Student: How does a binder grip a surface where arginines and a lysine crowd around aromatic rings, with acidic residues and histidines nearby? The target is a DUF1573 domain-containing protein from Bacteroidota.

Its sequence is: MRYTIFTLLLTGTILLQPAIAQESVVETNDYKISYELQDCHDIVNGMHRSYALVTFENKTNEEVTIFFDLEKYRNGVCRSCNNEDNGLHHSIILSSLETITGTCETSEPFLRVFNKHLDLDNHSTLTDLKFTNIELK

The starting 64-residue minibinder is: QEFDDGEDEEIVQAAVNSPDPDDYLDEFLRANGGRFSAAQIQRIMFYFERAQREREEDDDDEEQ

Predicted complex (target, then binder):
């Protein structure tokens, strides 16, 4: 006699929401640094790779320079920790309230950190990415 | 500029001998990938992975 019970069971379907893929790494009242693993496909050159794409956010109303150490861990070993000349120490300038996000095309190495090849048997992969010794000036 | 296909081993060794081999190769291919065929790029990446495994196996040997 009643079909309303059947309809109530269908209301249990999951509301599809975009998954939050971005991970917060460091956040204060003045800045946020985070990254997200993304697949990047260069069809012309046949390169299919995964990267950590890094986001820097200036939460202040002033131009800042964020100085930081980029600690890249591959199979649990920090590969940048002993490369003080060009691998460990970095800085980025952000205008008032500016957010900068790395892309698959970004040239800056600290905005696009290699993880792994998608179509090969990888010897190693990115196991952690840390931002340490952070200073705002 | 044309690259000779015989340069694959030089590229692989430069990457393997760097402080961060995976990062070196990624940066190199990004800067130079348009100068190689897709087949040569795949070959470089394959030899790179093999060279890294061979190095790690040699370094894991126990001293007596």
């Amino acid at each position: 006699m009643r079909y309303t019970i059947f309809t109530l069971l269908l209301t249990g379907t999951i509301l599809l929401q975009p998954a939050i893929a971005q991970e917060s790494v460091v956040e204060t009242n003045d800045y946020k640094i985070s990254y997200e693993l993304q697949d990047c496909h260069d069809i012309v050159n046949g390169m299919h790779r995964s990267y950590a794409l890094v986001t820097f956010e200036n939460k202040t109303n002033e131009e800042v320079t964020i100085f930081f150490d980029l600690e890249k861990y591959r199979n649990g070993v920090c590969r940048s920790c002993n490369n003080e000349d060009n691998g460990l120490h970095h800085s980025i300038i952000l205008s008032s309230l500016e957010t900068i996000t790395g892309t698959c095309e970004t040239s800056e190495p600290f905005l696009r950190v290699f993880n792994k090849h998608l179509d090969l048997d990888n010897h190693s992969t990115l196991t952690d990415l840390k931002f340490t010794n952070i200073e705002l000036k | 500029q044309e690259f000779d296909d015989g340069e694959d081993e030089e590229i692989v060794q430069a990457a393997v001998n760097s402080p961060d081999p995976d990062d070196y190769l990624d940066e190199f291919l990004r800067a130079n990938g348009g100068r190689f065929s897709a087949a040569q790029i795949q070959r470089i990446m394959f030899y790179f992975e093999r060279a890294q495994r061979e190095r790690e196996e040699d370094d894991d040997d126990e001293e007596q």

Tutor: It has to match the charges locally while covering the nonpolar surface between them. Initially, the binder's second helix and the preceding loop face target Arg49, Lys72, Arg74 and Arg112, while its third helix runs past target His117 through His123. All the structures here are modeled complexes, so every binding outcome is a prediction, not a measurement.

Student: What does Asp26Leu/Leu29Asp/Gly33Tyr do to the binder?

Tutor: It ranks far lower than the start. Binder Asp26 originally pairs with target Arg49 and Arg112 and hydrogen-bonds to Tyr51, while binder Leu29 rests against target Met47. The new design has no reliable placement, but swapping charged and greasy side chains plausibly mismatches both spots.

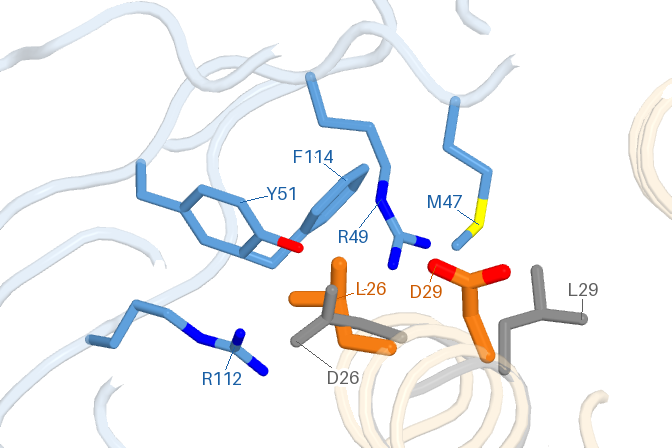
Asp26Leu/Leu29Asp is overlaid on the earlier pose near target Met47, Arg49 and Arg112, with old side chains gray, new ones orange and target residues blue. Throughout, dashed lines are the polar contacts of just the one model drawn; the discussion ignores those that don't recur across predictions.

Student: And Asp22Ala/Glu27Arg/Gln52Leu?

Tutor: This is expected to reduce affinity greatly, and its position is uncertain. Alanine cannot make binder Asp22's side-chain interactions near target Arg74, Phe114 and Ser124, and the new arginine adds positive charge near a basic patch. Either could matter, as could replacing the glutamine beside target His123.

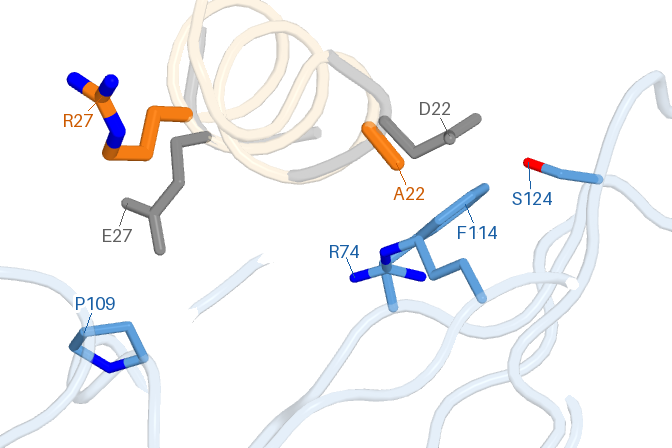
Asp22Ala/Glu27Arg is overlaid on the earlier pose near target Arg74, Pro109 and Ser124.

Student: How about Asp26Glu/Leu29Phe?

Tutor: It ranks lower. Binder Glu26 keeps target Arg49 and Tyr51 but loses Arg112, and the phenylalanine only grazes target Met47. The binder shifts and rearranges its salt bridges, suggesting that the larger side chains do not fit the original pose.

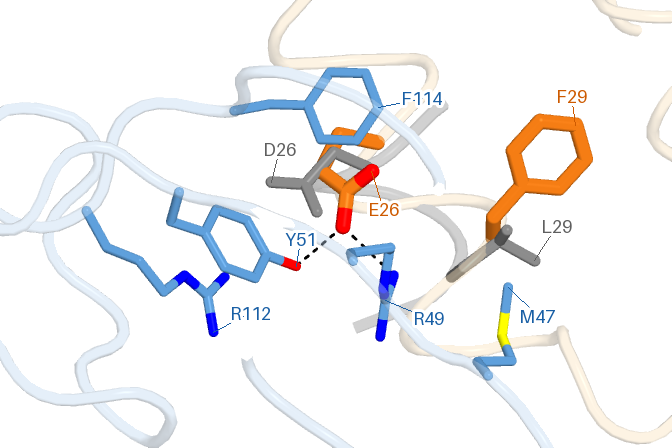
Asp26Glu/Leu29Phe is shown with target Met47, Arg49, Tyr51 and Arg112.

Student: What happens with Pro19Leu/Arg30Asn?

Tutor: A much weaker binder is expected, with no dependable pose. In the start, binder Pro19 touches target Asn83, and binder Arg30 hydrogen-bonds to the backbone of target Thr106. Losing proline's rigidity may loosen the loop, though the two changes cannot be separated.

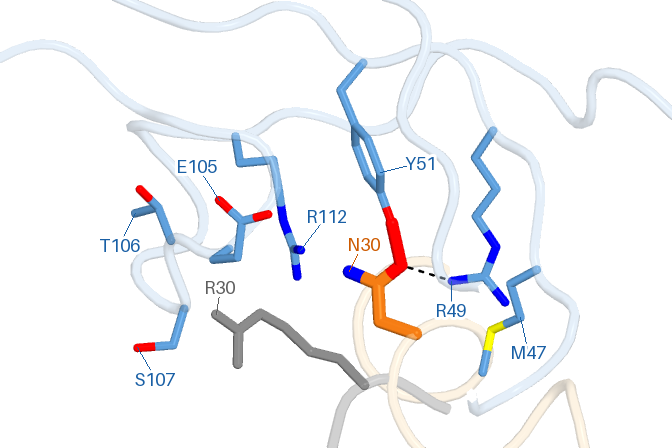
Arg30Asn is shown near target Thr106 and Arg112.

Student: What about Arg30Glu/Glu49Leu?

Tutor: That is predicted to be neutral. Binder Glu30 replaces a close approach of positive charges with salt bridges to target Arg49 and Arg112, but binder Asp26 loses its own bridge to the latter. The leucine meets target Leu120 while giving up a hydrogen bond to the His123 backbone. Gains and losses may cancel, and the start remains the current lead.

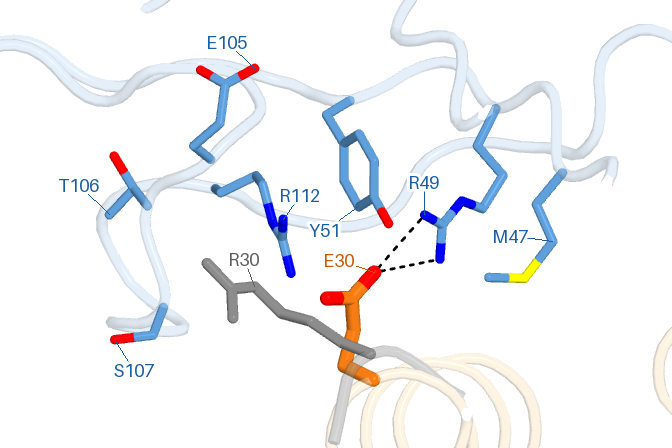
Arg30Glu is shown near target Arg49 and Arg112.

Student: And Ala38Lys/Gln42Arg, on the third helix?

Tutor: This pair is expected to enhance affinity and is carried forward. Where alanine only skims target Val44, Asn45 and Gly46, binder Lys38 lies against them and hydrogen-bonds to the backbone of target Ile43. Binder Arg42 forms a salt bridge with target Asp119, where glutamine offers a neutral hydrogen bond. Their reach and charge apparently outweigh the second helix's loss of bridges to target Arg74 and Arg112.

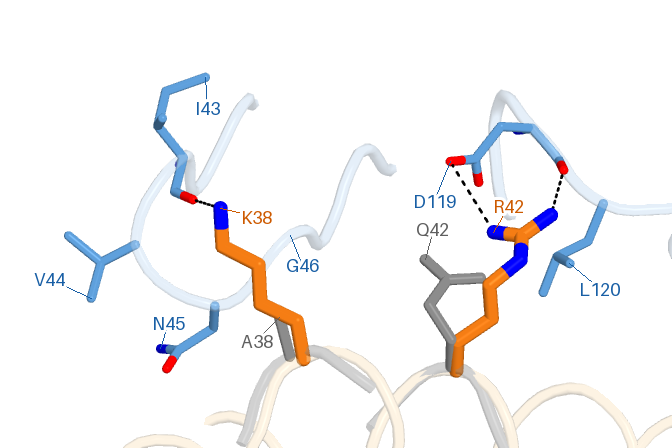
Ala38Lys/Gln42Arg is shown with target Ile43 through Gly46 and Asp119.

Student: What does Asp20Glu/Gly33Lys do on top of that?

Tutor: It ranks higher and becomes the current lead. Binder Glu20 keeps the bridge to target Lys72 and trades Arg74 for contact with Ser80 and a hydrogen bond to Asn83. Binder Lys33 pairs with target Asp42 and touches Met47. Binder Asp22 and Glu27 also gain bridges to target Arg74 and Arg112, respectively. Extra reach at either changed position could be responsible.

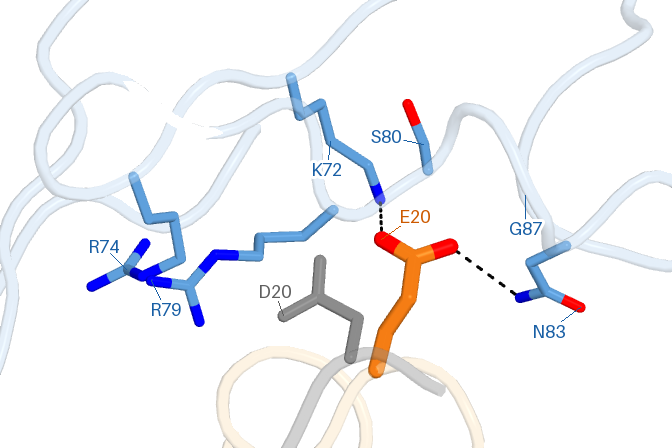
Asp20Glu is shown with target Lys72, Arg74, Ser80 and Asn83.

Student: How does Asp23Pro/Glu27Met fare?

Tutor: It is predicted to be deleterious. The replaced acids pair with target Lys72 and Arg112, whereas their neutral successors hardly reach the target. Proline may also disturb the second helix, since it lacks a backbone hydrogen-bond donor.

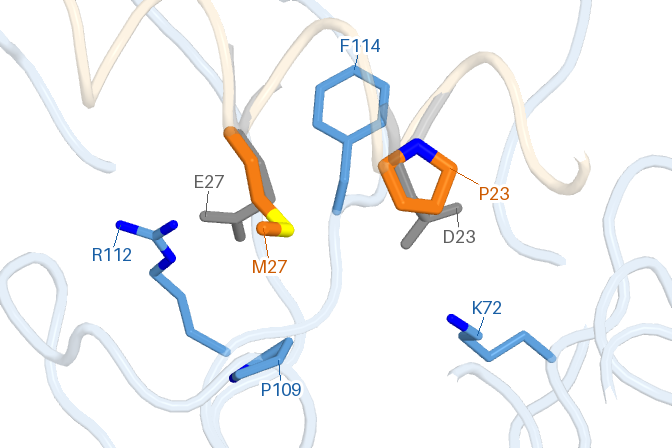
Asp23Pro/Glu27Met is shown with target Lys72, Pro109 and Arg112.

Student: And Glu27Leu/Arg42Glu?

Tutor: That design ranks far lower and cannot be placed with confidence. Reversing the charge at binder position 42 would set an acid against target Asp119, probably repelling it. The leucine also removes an acid that pairs with target Arg112.

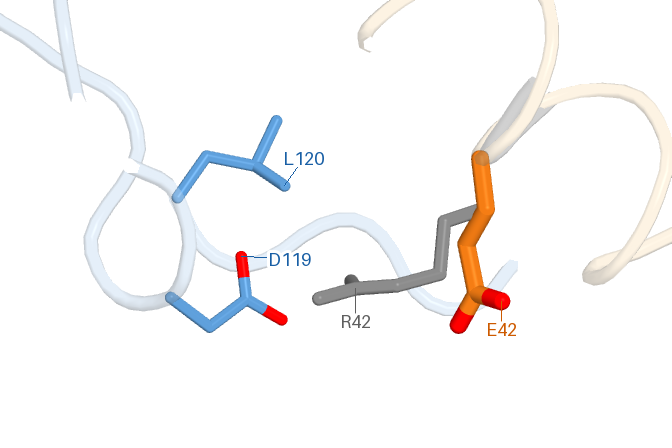
Arg42Glu is overlaid on the earlier pose beside target Asp119 and Leu120.

Student: What comes of Glu2Leu/Met45Ile/Gln52Met?

Tutor: A stronger binder is expected, so all three changes join the current lead. Binder Ile45 keeps target His117 but leaves Leu120, binder Met52 stays against target His123, and binder Glu49 now nestles against both Leu120 and His123. Binder Lys33 slips away from target Met47, and binder position 2 has no lasting contact before or after. A snugger fit around the histidines is plausible, but the contacts do not single out a cause.

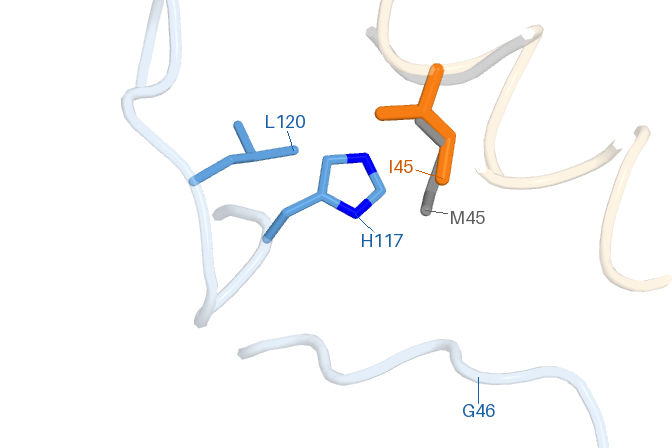
Met45Ile is shown with target Gly46, His117 and Leu120.

Student: What about Glu20Met/Arg30Asn/Phe48Leu?

Tutor: It ranks about level with the current lead and is not kept. Binder Met20 loses the salt bridge to target Lys72 but still lies along it, Arg79 and Ser80. Binder Asn30 hydrogen-bonds to target Arg49 and Tyr51, perhaps compensating, and binder position 48 has little contact to lose. Since Arg30Asn is tolerated here, Pro19Leu looks the likelier cause of the earlier drop, although the backgrounds differ.

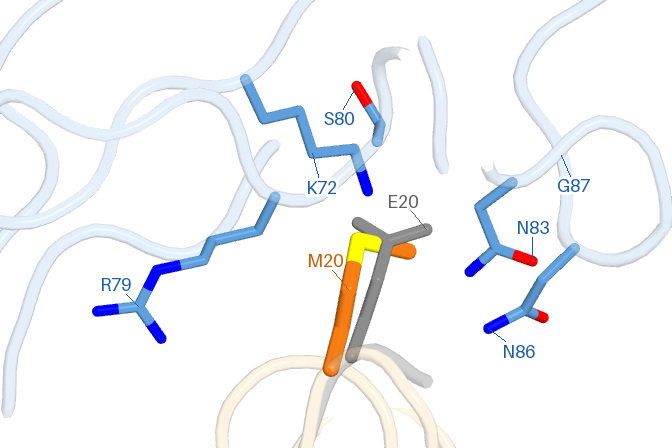
Glu20Met is shown with target Lys72, Arg79, Ser80 and Asn86.

Student: And Pro19Asn/Glu49Lys?

Tutor: These are predicted to be strongly deleterious, leaving no trustworthy pose. The binder again loses its loop proline. Lysine also cannot accept a hydrogen bond as glutamate can, which may break the link to the backbone of target His123.

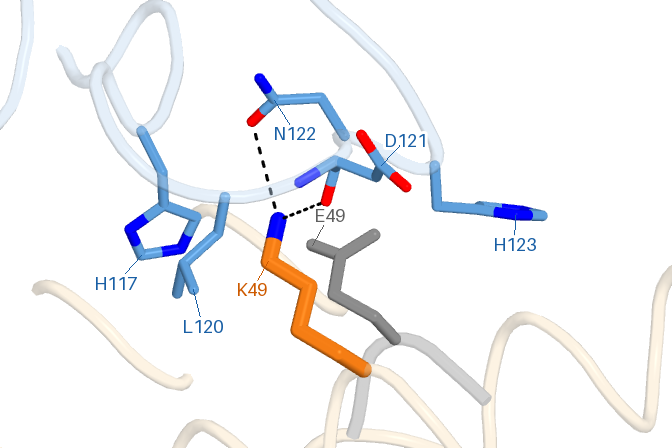
Glu49Lys is shown near target Leu120 and His123.

Student: How does Phe36Met/Ile45Arg/Glu49Ala compare?

Tutor: It ranks far lower, and its binding geometry is unresolved. Alanine is probably too short for target Leu120 and His123, and arginine would put a long, charged chain where isoleucine meets target His117. Binder Phe36 only brushes target Asn45, so its contacts explain little.

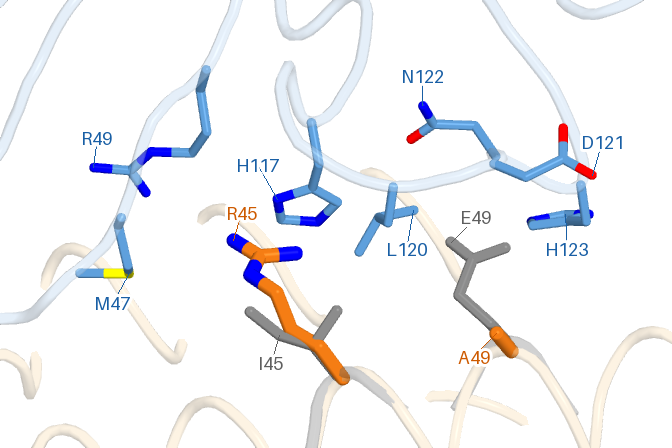
Ile45Arg/Glu49Ala is overlaid on the earlier pose near target His117, Leu120 and His123.

Student: What does Asp26Glu/Ile45Phe do?

Tutor: It is expected to reduce affinity, even though the phenylalanine reaches target Met47 and Leu120 as well as His117. Binder Asp26 bridges target Arg49 and Arg112 in the current lead, and glutamate again loses Arg112. That repeat suggests the shorter acid fits better, though Asp26Glu never appears alone.

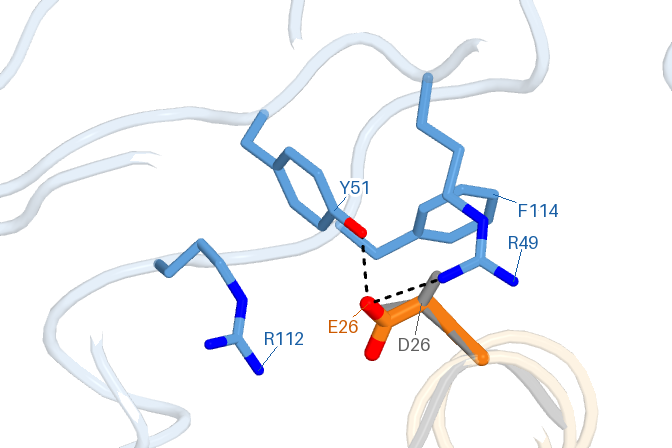
Asp26Glu is shown with target Arg49, Tyr51, Arg112 and Phe114.

Student: And Pro21Ser/Glu49Met/Met52Ile?

Tutor: This is expected to be a far weaker binder. Serine loses the proline's contact with target Arg79, and neither binder Met49 nor Ile52 holds target His123. Binder Arg53 also loses its bridge to target Asp121. The new methionine's contacts with target His117 and Leu120 seem a poor substitute.

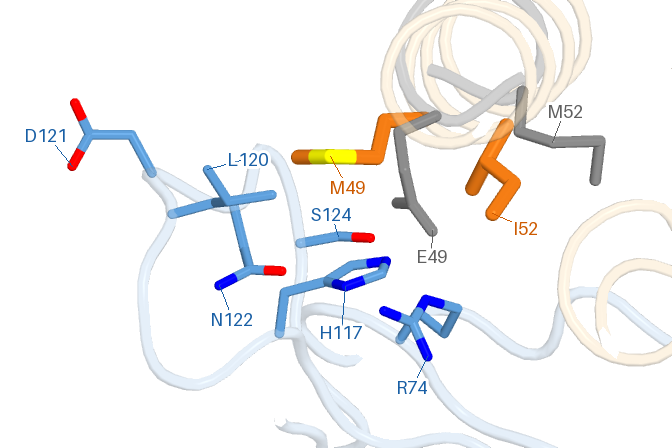
Glu49Met/Met52Ile is shown near target His117, Leu120 and Asp121, with the old binder overlaid on the new pose.

Student: What about Pro21Ile/Met52Phe?

Tutor: It ranks far lower. Phenylalanine still touches target His123, but isoleucine leaves target Arg79, and the bridge from binder Arg53 to target Asp121 again disappears. Both designs lacking binder Pro21 fall sharply, so it may set the start of the second helix, but both also replace binder Met52.

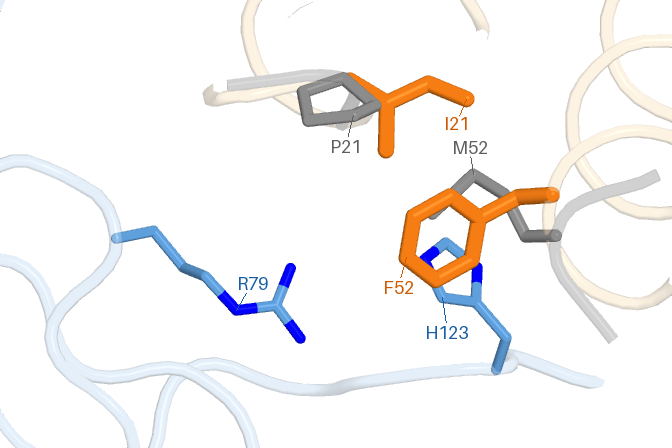
Pro21Ile/Met52Phe is shown with target Arg79 and His123.

Student: Which design is best overall?

Tutor: The one carrying Glu2Leu/Asp20Glu/Gly33Lys/Ala38Lys/Gln42Arg/Met45Ile/Gln52Met. It ranks far higher than the start, and its interface is predicted with confidence.

Its sequence is: QLFDDGEDEEIVQAAVNSPEPDDYLDEFLRANKGRFSKAQIRRIIFYFERAMREREEDDDDEEQ

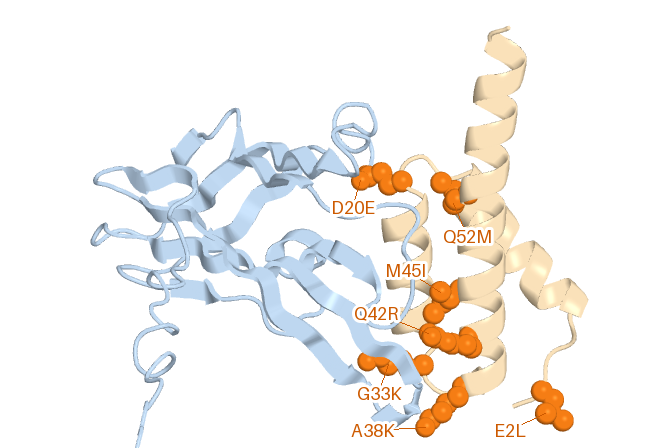
The final complex shows the target in pale blue and the binder in pale orange, with side chains that differ from the start as orange spheres.

Student: So what does this target want from a binder?

Tutor: The predictions favor acids facing its basic patch: binder Glu20 and Asp23 for target Lys72, binder Asp22 for target Arg74, and a short Asp26 for target Arg49, Tyr51 and Arg112. On the third helix they favor long, basic side chains, with binder Lys38 reaching the backbone of target Ile43, and binder Arg42 and Arg53 pairing with target Asp119 and Asp121.

They also favor moderately sized nonpolar groups: binder Leu29 and Ile41 on target Met47, binder Ile45 on target His117, and binder Met52 on target His123, whose backbone hydrogen-bonds to binder Glu49. Binder positions 20 and 30 appear fairly tolerant.

Because the changes come in groups, each preference is an inference. With that caution, the predictions argue against replacing binder Pro19 or Pro21, stripping acids from the second helix, lengthening Asp26, placing an acid at 42, or putting positive charge at 45 or 49.